# Changing an antibody Fv against a bacterial transcriptional regulator, change by change

The target is an XRE family transcriptional regulator from Bacteroidales, shown here as the sequence used: MHIGRHIRKVLDMQGMPVAVFARKLHTVRVNAYDIFERRSIDTELLCRISQILNYNFFHDLSEDFTEKQNASLNRKF

The starting binder is an antibody Fv, with VH and VL each numbered sequentially from its first residue: VH: QVQLQESGPGLVKPSETLSLTCTVSGGSSFDSNYFWTWIRQSPGKGLEWIGHIFQGEKTSYNPSLKSRLTISIDTSKTQFSLKLSSVTAADTAIYYCVRMYILASSGIWGQGTMVTVSS VL: DIQMTQSPSSLSASVGDRVTITCQASQDIRNYLNWYQQKPGKAPKLLIYDASNLKTGVPSRFSGSGSGTDFTFTISSLQPEDIATYFCQHDYGRYVAFGGGTKVEIK

Structure prediction before any mutation:
Amino acid sequence: MHIGRHIRKVLDMQGMPVAVFARKLHTVRVNAYDIFERRSIDTELLCRISQILNYNFFHDLSEDFTEKQNASLNRKF
Amino acid sequence: QVQLQESGPGLVKPSETLSLTCTVSGGSSFDSNYFWTWIRQSPGKGLEWIGHIFQGEKTSYNPSLKSRLTISIDTSKTQFSLKLSSVTAADTAIYYCVRMYILASSGIWGQGTMVTVSS
Amino acid sequence: DIQMTQSPSSLSASVGDRVTITCQASQDIRNYLNWYQQKPGKAPKLLIYDASNLKTGVPSRFSGSGSGTDFTFTISSLQPEDIATYFCQHDYGRYVAFGGGTKVEIK
């Protein structure tokens, strides 16, 4: 999973402007756009982002892990 | 296993309100990560997204239907519903309820229910 | 509103043929485009998500590409069980829309 792109997709689906997201995260728009390009972020930052968007990204990471695990088992058949 | 099933009248008179319910079984909740969605399909127009409800309260509606449309959740009955007012023959379609999940764009679809708008 | 223009509306091909279907969005939708297969009397089934990702369990003869406004769906070698109608769908932003569909038949 590309976590930054996933965060951006959730932001877009909720209709939150990037400027509002950056303000809630106590950062600037440039850093918010940089976050959207990251393949990984630290769990403390992900907790803050999850709270801002009221969306549990840890659930999605768990589901992505399970999906990849199932795909690997199917191939090894 | 999570399953979705549409229910409601198959025939609705013009100008009245189309009312459908989707019953969700198999242990799913209406929590923050699912988009509880209505989609319809007509012979002349193909697939049309009607709208969804997210996080139990945030609705997004197809702009062409927005003025006539309500989507709501009943957590106690594990149901979500569609109400479309002032229907015409153009609202005749198969109506699907879908639990959409953003990750891997996965969805659980109901079987669909045919609704005919006719006198 | 973002509109999806899907081409062709129908096609007929032989088993083993390469089949190509296109979708064009009326504005930039990044890679937020999905491809569905629908067989008669059934609900649509997701094949490809986010333009190019194959859903788990979908045969590798199906593929997708593109970003921005122009997207392509390909069946590398058409099989008899691939007779269906195929739809593109975007989920960019607050709204969702489907393409008009492509009916695929065997000659």

Both the structures and the effects on binding described below were computed; nobody has measured them in a laboratory.

## Trial 1: VH S32N, VL K55Q, VL G93D

The changes were S32N in CDR-H1, K55Q in CDR-L2 and G93D in CDR-L3. Together, their predicted effect was negative, so the starting design remained the incumbent. VH S32 had only grazed the target's N54, Y55 and N56, while N32 hydrogen-bonded to N54. VL Q55 lightly touched E67, which K55 had not reached. VL D93 stayed at the edge of the target's D12 and M13, as G93 had. One possible reason is charge: D93 set a second negative group near D12.

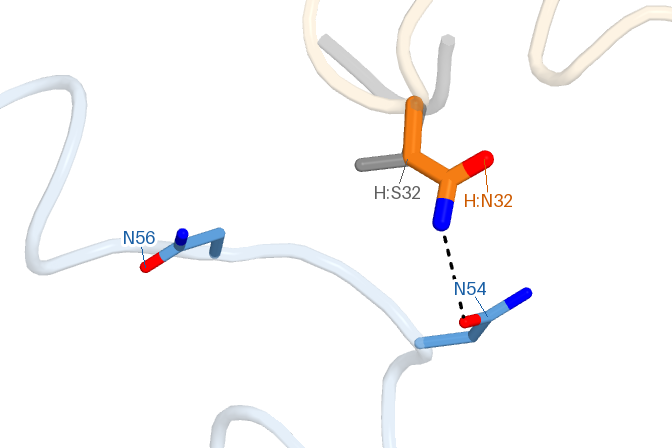
Close-up of VH S32N, with the old side chain in gray, the new one in orange and target residues N54 and N56 in blue. The close-ups each come from a single predicted structure, whose polar contacts are dashed; the discussion ignores those that don't recur across predictions.

## Trial 2: VH S32R, VL D50F, VL G93S

This trial combined S32R in CDR-H1, D50F in CDR-L2 and G93S in CDR-L3. The predicted effect was again negative, and the incumbent stayed. VH R32 gained a hydrogen bond to the target's N54, and VL K55 formed a salt bridge with E67. Against that, VL D50 had paired with the target's K9, whereas F50 lay against R5. VL S93 made only slight contact with M13. Losing the pairing of opposite charges at K9 may have outweighed the gains.

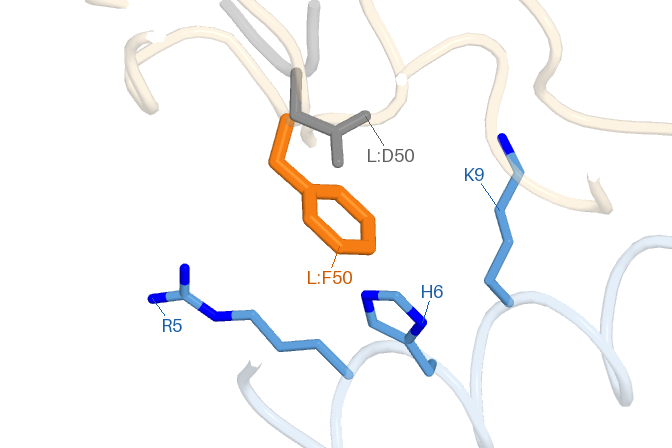
Close-up of VL D50F, with target residues R5, H6 and K9.

## Trial 3: VH F35E, VH Q55F, VL Y32S

Here F35E in CDR-H1, Q55F in CDR-H2 and Y32S in CDR-L1 were tried together. A large negative effect was predicted, and none was kept. In the incumbent, VH F35 sat against the target's M13, VH Q55 hydrogen-bonded to the backbone of N54, and VL Y32 lay against K9. The model of the new complex was too uncertain to say what the replacements touched. A charged E35 would be expected to suit M13 poorly, but the trial cannot separate the three changes.

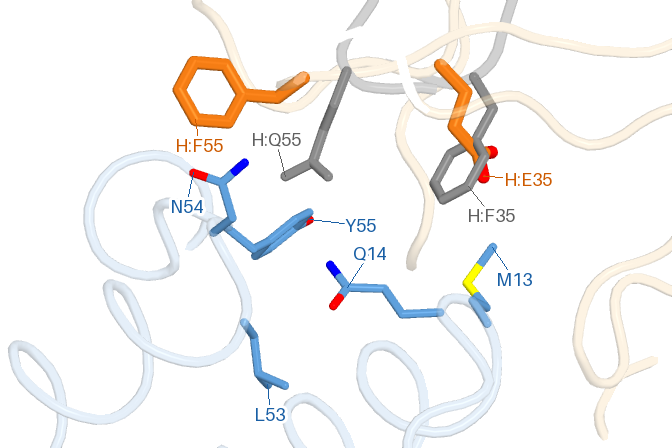
Close-up of VH Q55F and VH F35E, with target residues M13, Q14, L53, N54 and Y55.

## Trial 4: VH N33Y, VH F54H, VH L103Y

The three heavy-chain changes were N33Y in CDR-H1, F54H in CDR-H2 and L103Y in CDR-H3. Their predicted effect was neutral, and the incumbent was retained. VH N33 had hydrogen-bonded to the backbone of the target's N56 and to H59 and D60; Y33 gave up those bonds for broader contact with Y55, N56 and H59. H54 kept Q14 but lost Y55. Y103 still met M1, E63 and D64, lost D60, and added a hydrogen bond to D64. The gains and losses may simply have balanced.

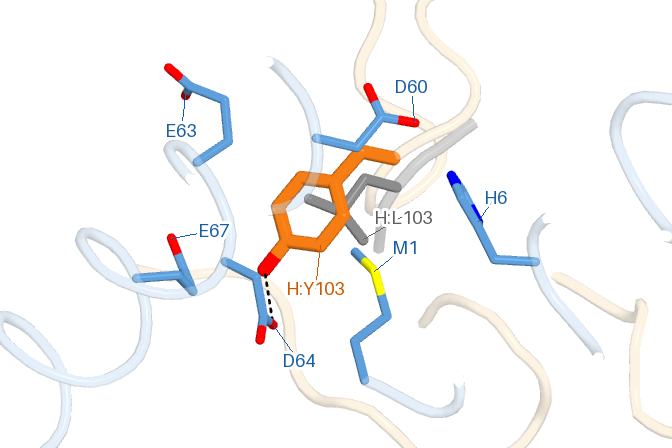
Close-up of VH L103Y, with target residues M1, H6, D60, E63, D64 and E67.

## Trial 5: VL D91L, VL G93N, VL R94N

All three changes, D91L, G93N and R94N, were in CDR-L3. The predicted effect was positive, and the trio became the new incumbent. VL D91 had formed a salt bridge with the target's K9; L91 rested on M13 instead, while D50 still paired with K9. N93 and N94 formed backbone-to-backbone hydrogen bonds with D12 and M13, and N93 also touched G15, which R94 had covered before. A nonpolar L91 beside nonpolar M13 is a plausible contributor, though not one this trial isolates.

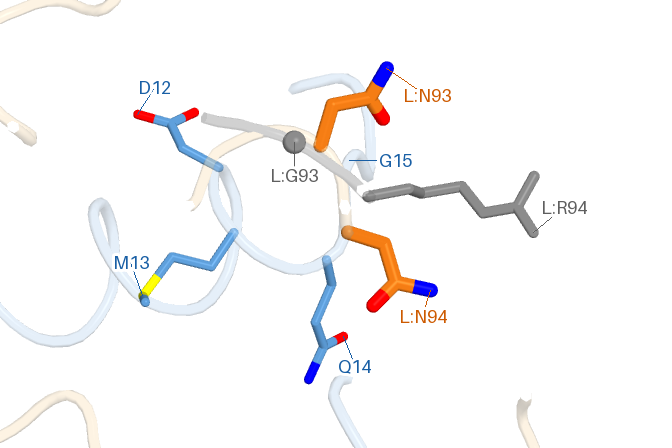
Close-up of VL G93N and VL R94N, the old binder laid onto the new pose, with target residues D12, M13, Q14 and G15.

## Trial 6: VH F54Q, VL R30E, VL Y92N

F54Q in CDR-H2 was joined by R30E in CDR-L1 and Y92N in CDR-L3. The prediction was a negative effect, so the incumbent held. VH Q54 kept contact with the target's Q14 and added a hydrogen bond. VL R30, despite lying near R8, had a salt bridge with D12; E30 had no lasting contact. N92 lost the contact Y92 had made with D12. The binder also shifted, costing VH Q55 its hydrogen bonds to L53 and N54. Reversing the charge opposite D12 is one likely reason.

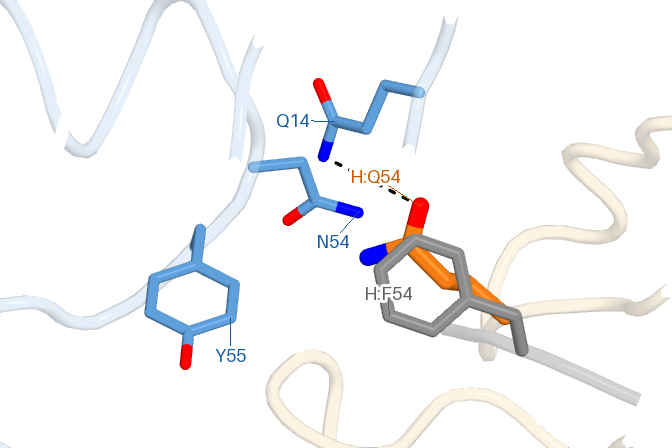
Close-up of VH F54Q, with target residues Q14, N54 and Y55.

## Trial 7: VH F54S, VH S105R, VL N94L

The changes were F54S in CDR-H2, S105R in CDR-H3 and N94L in CDR-L3. Negative was the predicted effect, and the incumbent was unchanged. VH S54 lost the contact with the target's Q14. VH R105 gained salt bridges with D64 and E67, and VL L94 kept its backbone bond to M13 while covering M13 and Q14. Elsewhere, VH Q55 lost its hydrogen bonds to the backbones of L53 and N54. That loss may have mattered, but the contacts do not settle why the new salt bridges failed to compensate.

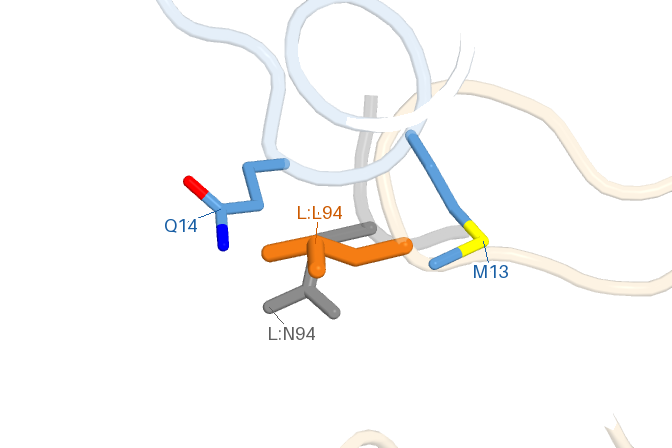
Close-up of VL N94L, with target residues M13 and Q14.

## Trial 8: VH F30Y, VH I102L, VL Y95R

This trial brought together F30Y in CDR-H1, I102L in CDR-H3 and Y95R in CDR-L3. A positive effect was predicted, and all three were carried forward. VH Y30 reached the target's N56 and H59, where F30 had made no lasting contact. L102 kept its backbone hydrogen bond to K9 and its contacts with K9, V10 and M13, but left H6. VL R95 only skimmed M13. Y30's new contact is the most visible gain, yet the contacts do not show which change helped.

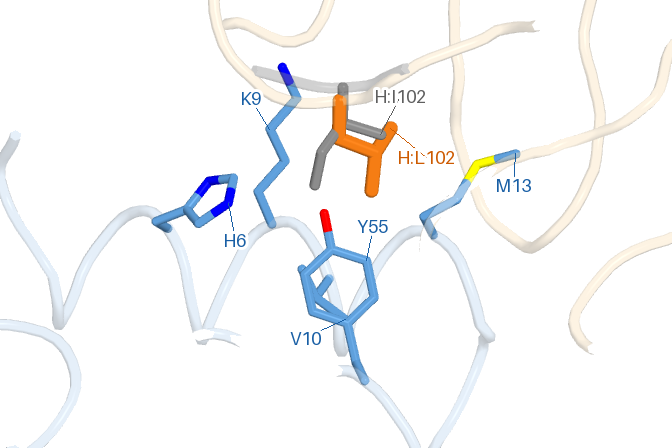
Close-up of VH I102L, with target residues H6, K9, V10, M13 and Y55.

## Trial 9: VH Y30L, VL T56N, VL R95L

Next came Y30L in CDR-H1, T56N in CDR-L2 and R95L in CDR-L3. The predicted effect was neutral, and the incumbent stayed in place. VH L30 lost the contact with the target's N56 and H59, although VH Y34 moved against H59. VL N56 hydrogen-bonded to E67, which T56 had merely brushed, and L95 touched M13 as lightly as R95 had. The new polar contact at E67 may have offset the loss at VH 30.

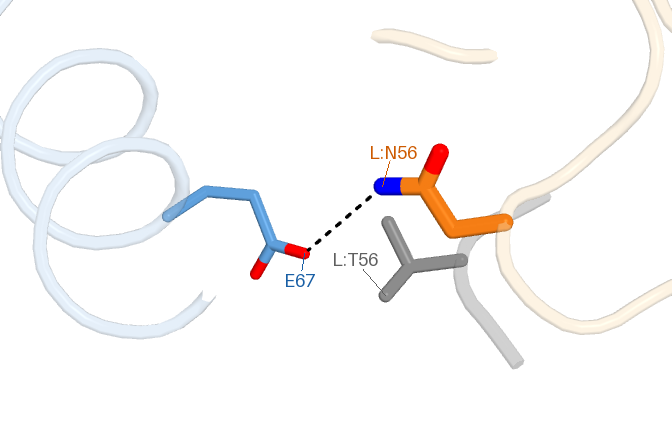
Close-up of VL T56N, with target residue E67.

## Trial 10: VH Y30I, VH L102H, VL Y32T

Y30I in CDR-H1, L102H in CDR-H3 and Y32T in CDR-L1 were tested as a set. The predicted effect was strongly negative, and the set was dropped. VH I30 lost N56 and H59. VH H102 kept the backbone bond to the target's K9 and even gained contacts with H6 and Y55, including a hydrogen bond to Y55. VL Y32, however, had covered K9 and D12 and hydrogen-bonded to D12; T32 did neither. The smaller, non-aromatic T32 is a plausible part of the problem.

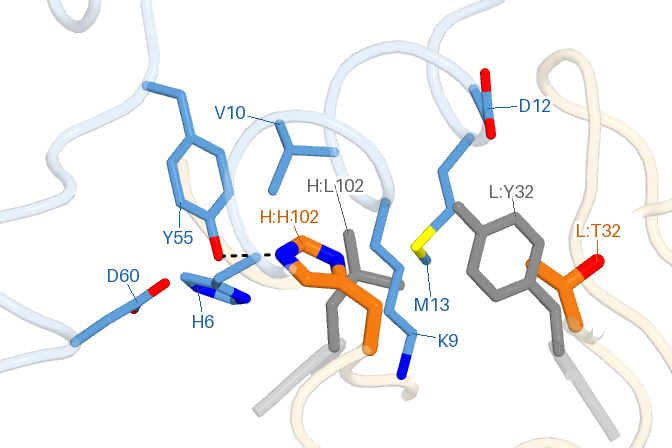
Close-up of VH L102H and VL Y32T, with target residues H6, K9, V10, D12, M13, Y55 and D60.

## Trial 11: VH Q55S, VH L103N, VL N93K

The combination was Q55S in CDR-H2, L103N in CDR-H3 and N93K in CDR-L3. Its predicted effect was negative by a wide margin, leaving the incumbent as it was. VH S55 only grazed the target's N54, losing the hydrogen bonds Q55 had made to the backbones of L53 and N54. VH L103 had spread over M1, H6, D60, E63 and D64, but N103 scarcely met K9. VL K93 kept the backbone bond to D12 and gained G15. Replacing nonpolar L103 with polar N103 probably contributed.

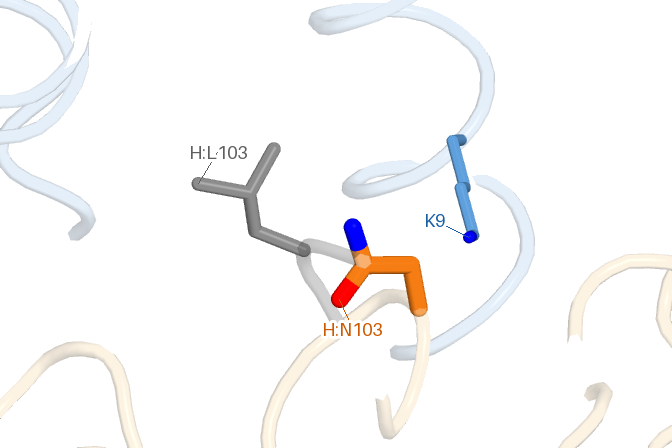
Close-up of VH L103N, the old binder laid onto the new pose, with target residue K9.

## Trial 12: VH F35Y, VH M100L, VH S106E

F35Y lay in CDR-H1, with M100L and S106E in CDR-H3. The predicted effect was positive, and the three changes entered the incumbent. VH Y35 stayed against the target's M13, just as F35 had. Positions 100 and 106 had no lasting target contact before or after. The aromatic ring at VH 35 was preserved, but the contacts do not explain the improvement.

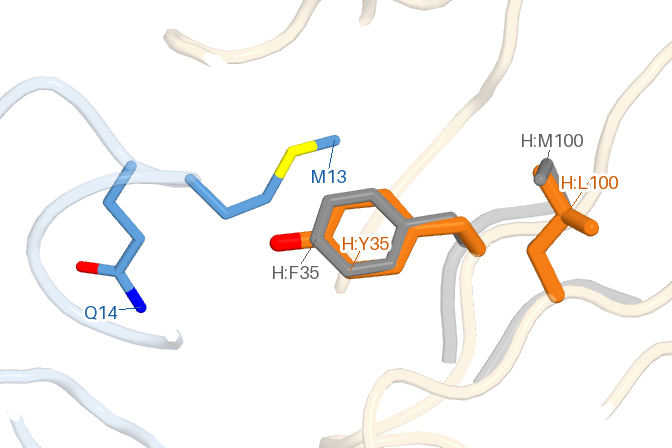
Close-up of VH F35Y and VH M100L, with target residues M13 and Q14.

## Trial 13: VH G56N, VH A104P, VL N31D

This trial paired G56N in CDR-H2 and A104P in CDR-H3 with N31D in CDR-L1. The effect was predicted to be strongly negative, and the incumbent remained. VH N56 just touched the target's N54; P104 and VL D31, like the residues they replaced, made no lasting contact. VH L102 gained H6 and Y55, but neighboring VH Q55 lost its contact with N54 and its hydrogen bonds there. The bulk of N56 in place of glycine may have displaced Q55.

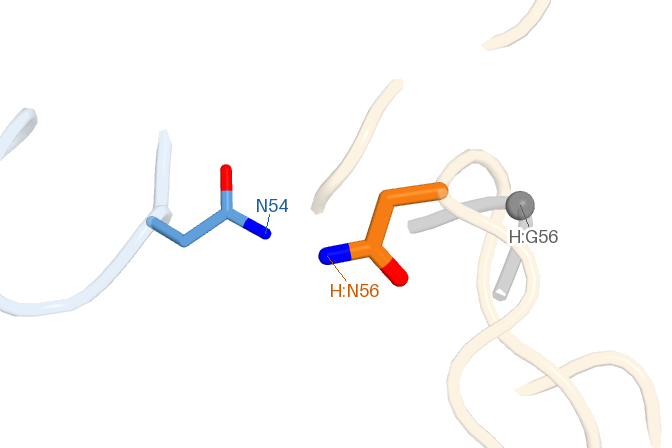
Close-up of VH G56N, the old binder laid onto the new pose, with target residue N54.

## Trial 14: VH N33Y, VH S105V, VL N94Q

N33Y in CDR-H1 returned, now with S105V in CDR-H3 and N94Q in CDR-L3. This time the predicted effect was strongly negative, and nothing was carried forward. VH Y33 kept contact with the target's Y55, N56 and H59 and bonded to H59, but lost the hydrogen bonds to the N56 backbone and D60. V105 lost a hydrogen bond to K9. VL Q94 kept the M13 backbone bond and gained Q14. VH Y35 also came away from M13, a loss of aromatic contact that may help explain the result.

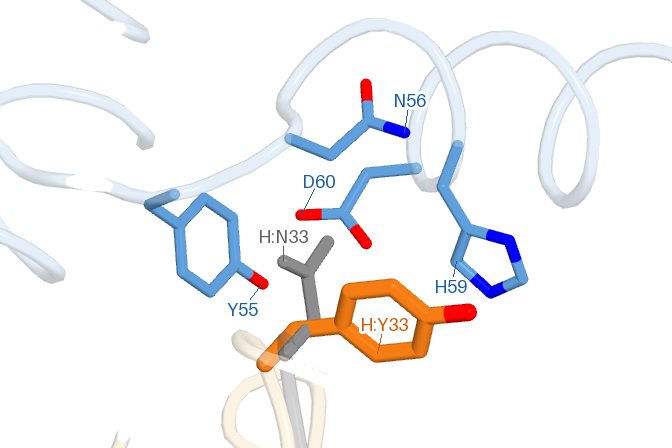
Close-up of VH N33Y, with target residues Y55, N56, H59 and D60.

## Trial 15: VH S32G, VH Y35L, VL L91F

The changes were S32G and Y35L in CDR-H1 and L91F in CDR-L3. Again a large negative effect was predicted, and the incumbent stood. VH G32 retained only a faint touch on the target's N54. L35 lost M13, while VL F91 still rested on it. VH L102 also came off K9, and VH Y101 and L103 came off E63. L35 is nonpolar but smaller than tyrosine and not aromatic, which may be why it did not hold M13.

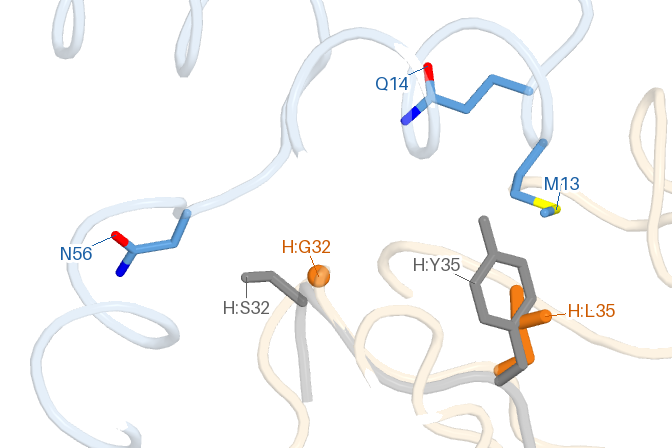
Close-up of VH S32G and VH Y35L, with target residues M13, Q14 and N56.

## Trial 16: VH Y35S, VH F54T, VH L103V

Y35S in CDR-H1, F54T in CDR-H2 and L103V in CDR-H3 were combined. Their predicted effect was strongly negative, and the incumbent was kept. VH S35 lost the target's M13, and T54 lost the light touch F54 had on Q14 and Y55. V103 moved to H6, K9 and Y55, with a backbone hydrogen bond to K9, but left M1, D60, E63 and D64. Smaller side chains at all three positions probably covered the target less well.

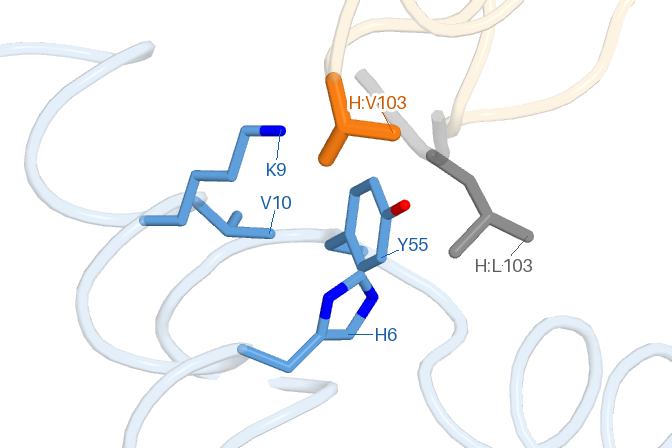
Close-up of VH L103V, the old binder laid onto the new pose, with target residues H6, K9, V10 and Y55.

## Trial 17: VH Q55N, VH S105G, VL N31D

Q55N in CDR-H2 and S105G in CDR-H3 were tried with N31D in CDR-L1. The predicted effect was neutral, so the incumbent was not replaced. VH N55 kept the hydrogen bond to the backbone of the target's N54 but lost the other contacts with that residue. G105 lost the hydrogen bond to K9, and VL D31 touched nothing lasting, as before. VH F54 regained Y55, while L103 left E63. The polar amide shared by Q55 and N55 may explain why this swap was tolerated.

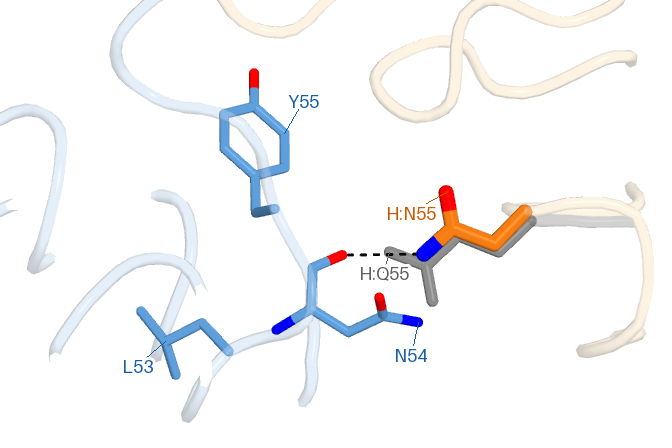
Close-up of VH Q55N, with target residues L53, N54 and Y55.

## The overall best

The best design was the incumbent set in trial 12, with the changes from trials 5, 8 and 12. Its predicted effect relative to the starting design was strongly positive: VH: QVQLQESGPGLVKPSETLSLTCTVSGGSSYDSNYYWTWIRQSPGKGLEWIGHIFQGEKTSYNPSLKSRLTISIDTSKTQFSLKLSSVTAADTAIYYCVRLYLLASEGIWGQGTMVTVSS VL: DIQMTQSPSSLSASVGDRVTITCQASQDIRNYLNWYQQKPGKAPKLLIYDASNLKTGVPSRFSGSGSGTDFTFTISSLQPEDIATYFCQHLYNNRVAFGGGTKVEIK

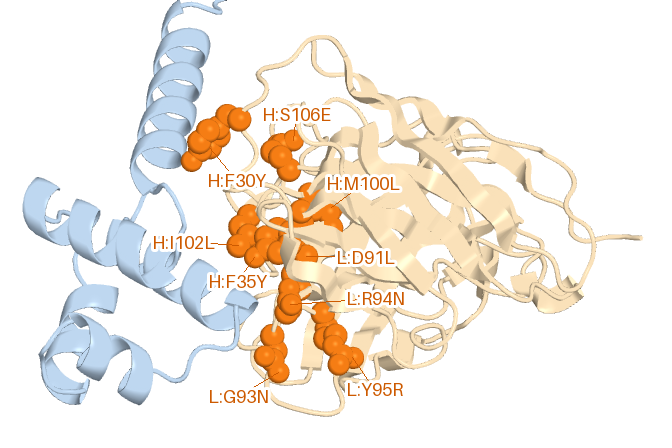
The whole final complex, with the target pale blue, the binder pale orange and the side chains that differ from the start as orange spheres.

## What this target wants from a binder

The predictions favor an aromatic residue at VH 35, against the target's M13; E, L and S there all appeared in strongly negative trials. They favor Y at VL 32, beside K9 and D12, over S or T. At VH 103, a large side chain suits the patch from M1 to D64: L was best, Y was tolerated in a neutral trial, and N and V came with large losses.

At VH 55, an amide side chain suits the N54 backbone: Q was kept and N tolerated, while F and S fared badly. N at VH 33 is the safer choice, since Y was neutral once and strongly negative once. Charge matters on the light chain, where D50 pairs with K9 and R30 with D12. L91 beside M13, and N93 and N94 with their backbone bonds, belong to the best design, though their separate effects are unknown.

The predictions advise against adding negative charge near D12, shrinking the side chains that cover M13 or the M1 to D64 patch, and trusting a new salt bridge or hydrogen bond to make up for lost contacts. Because every trial mixed three changes, these are leanings to test one at a time, not rules.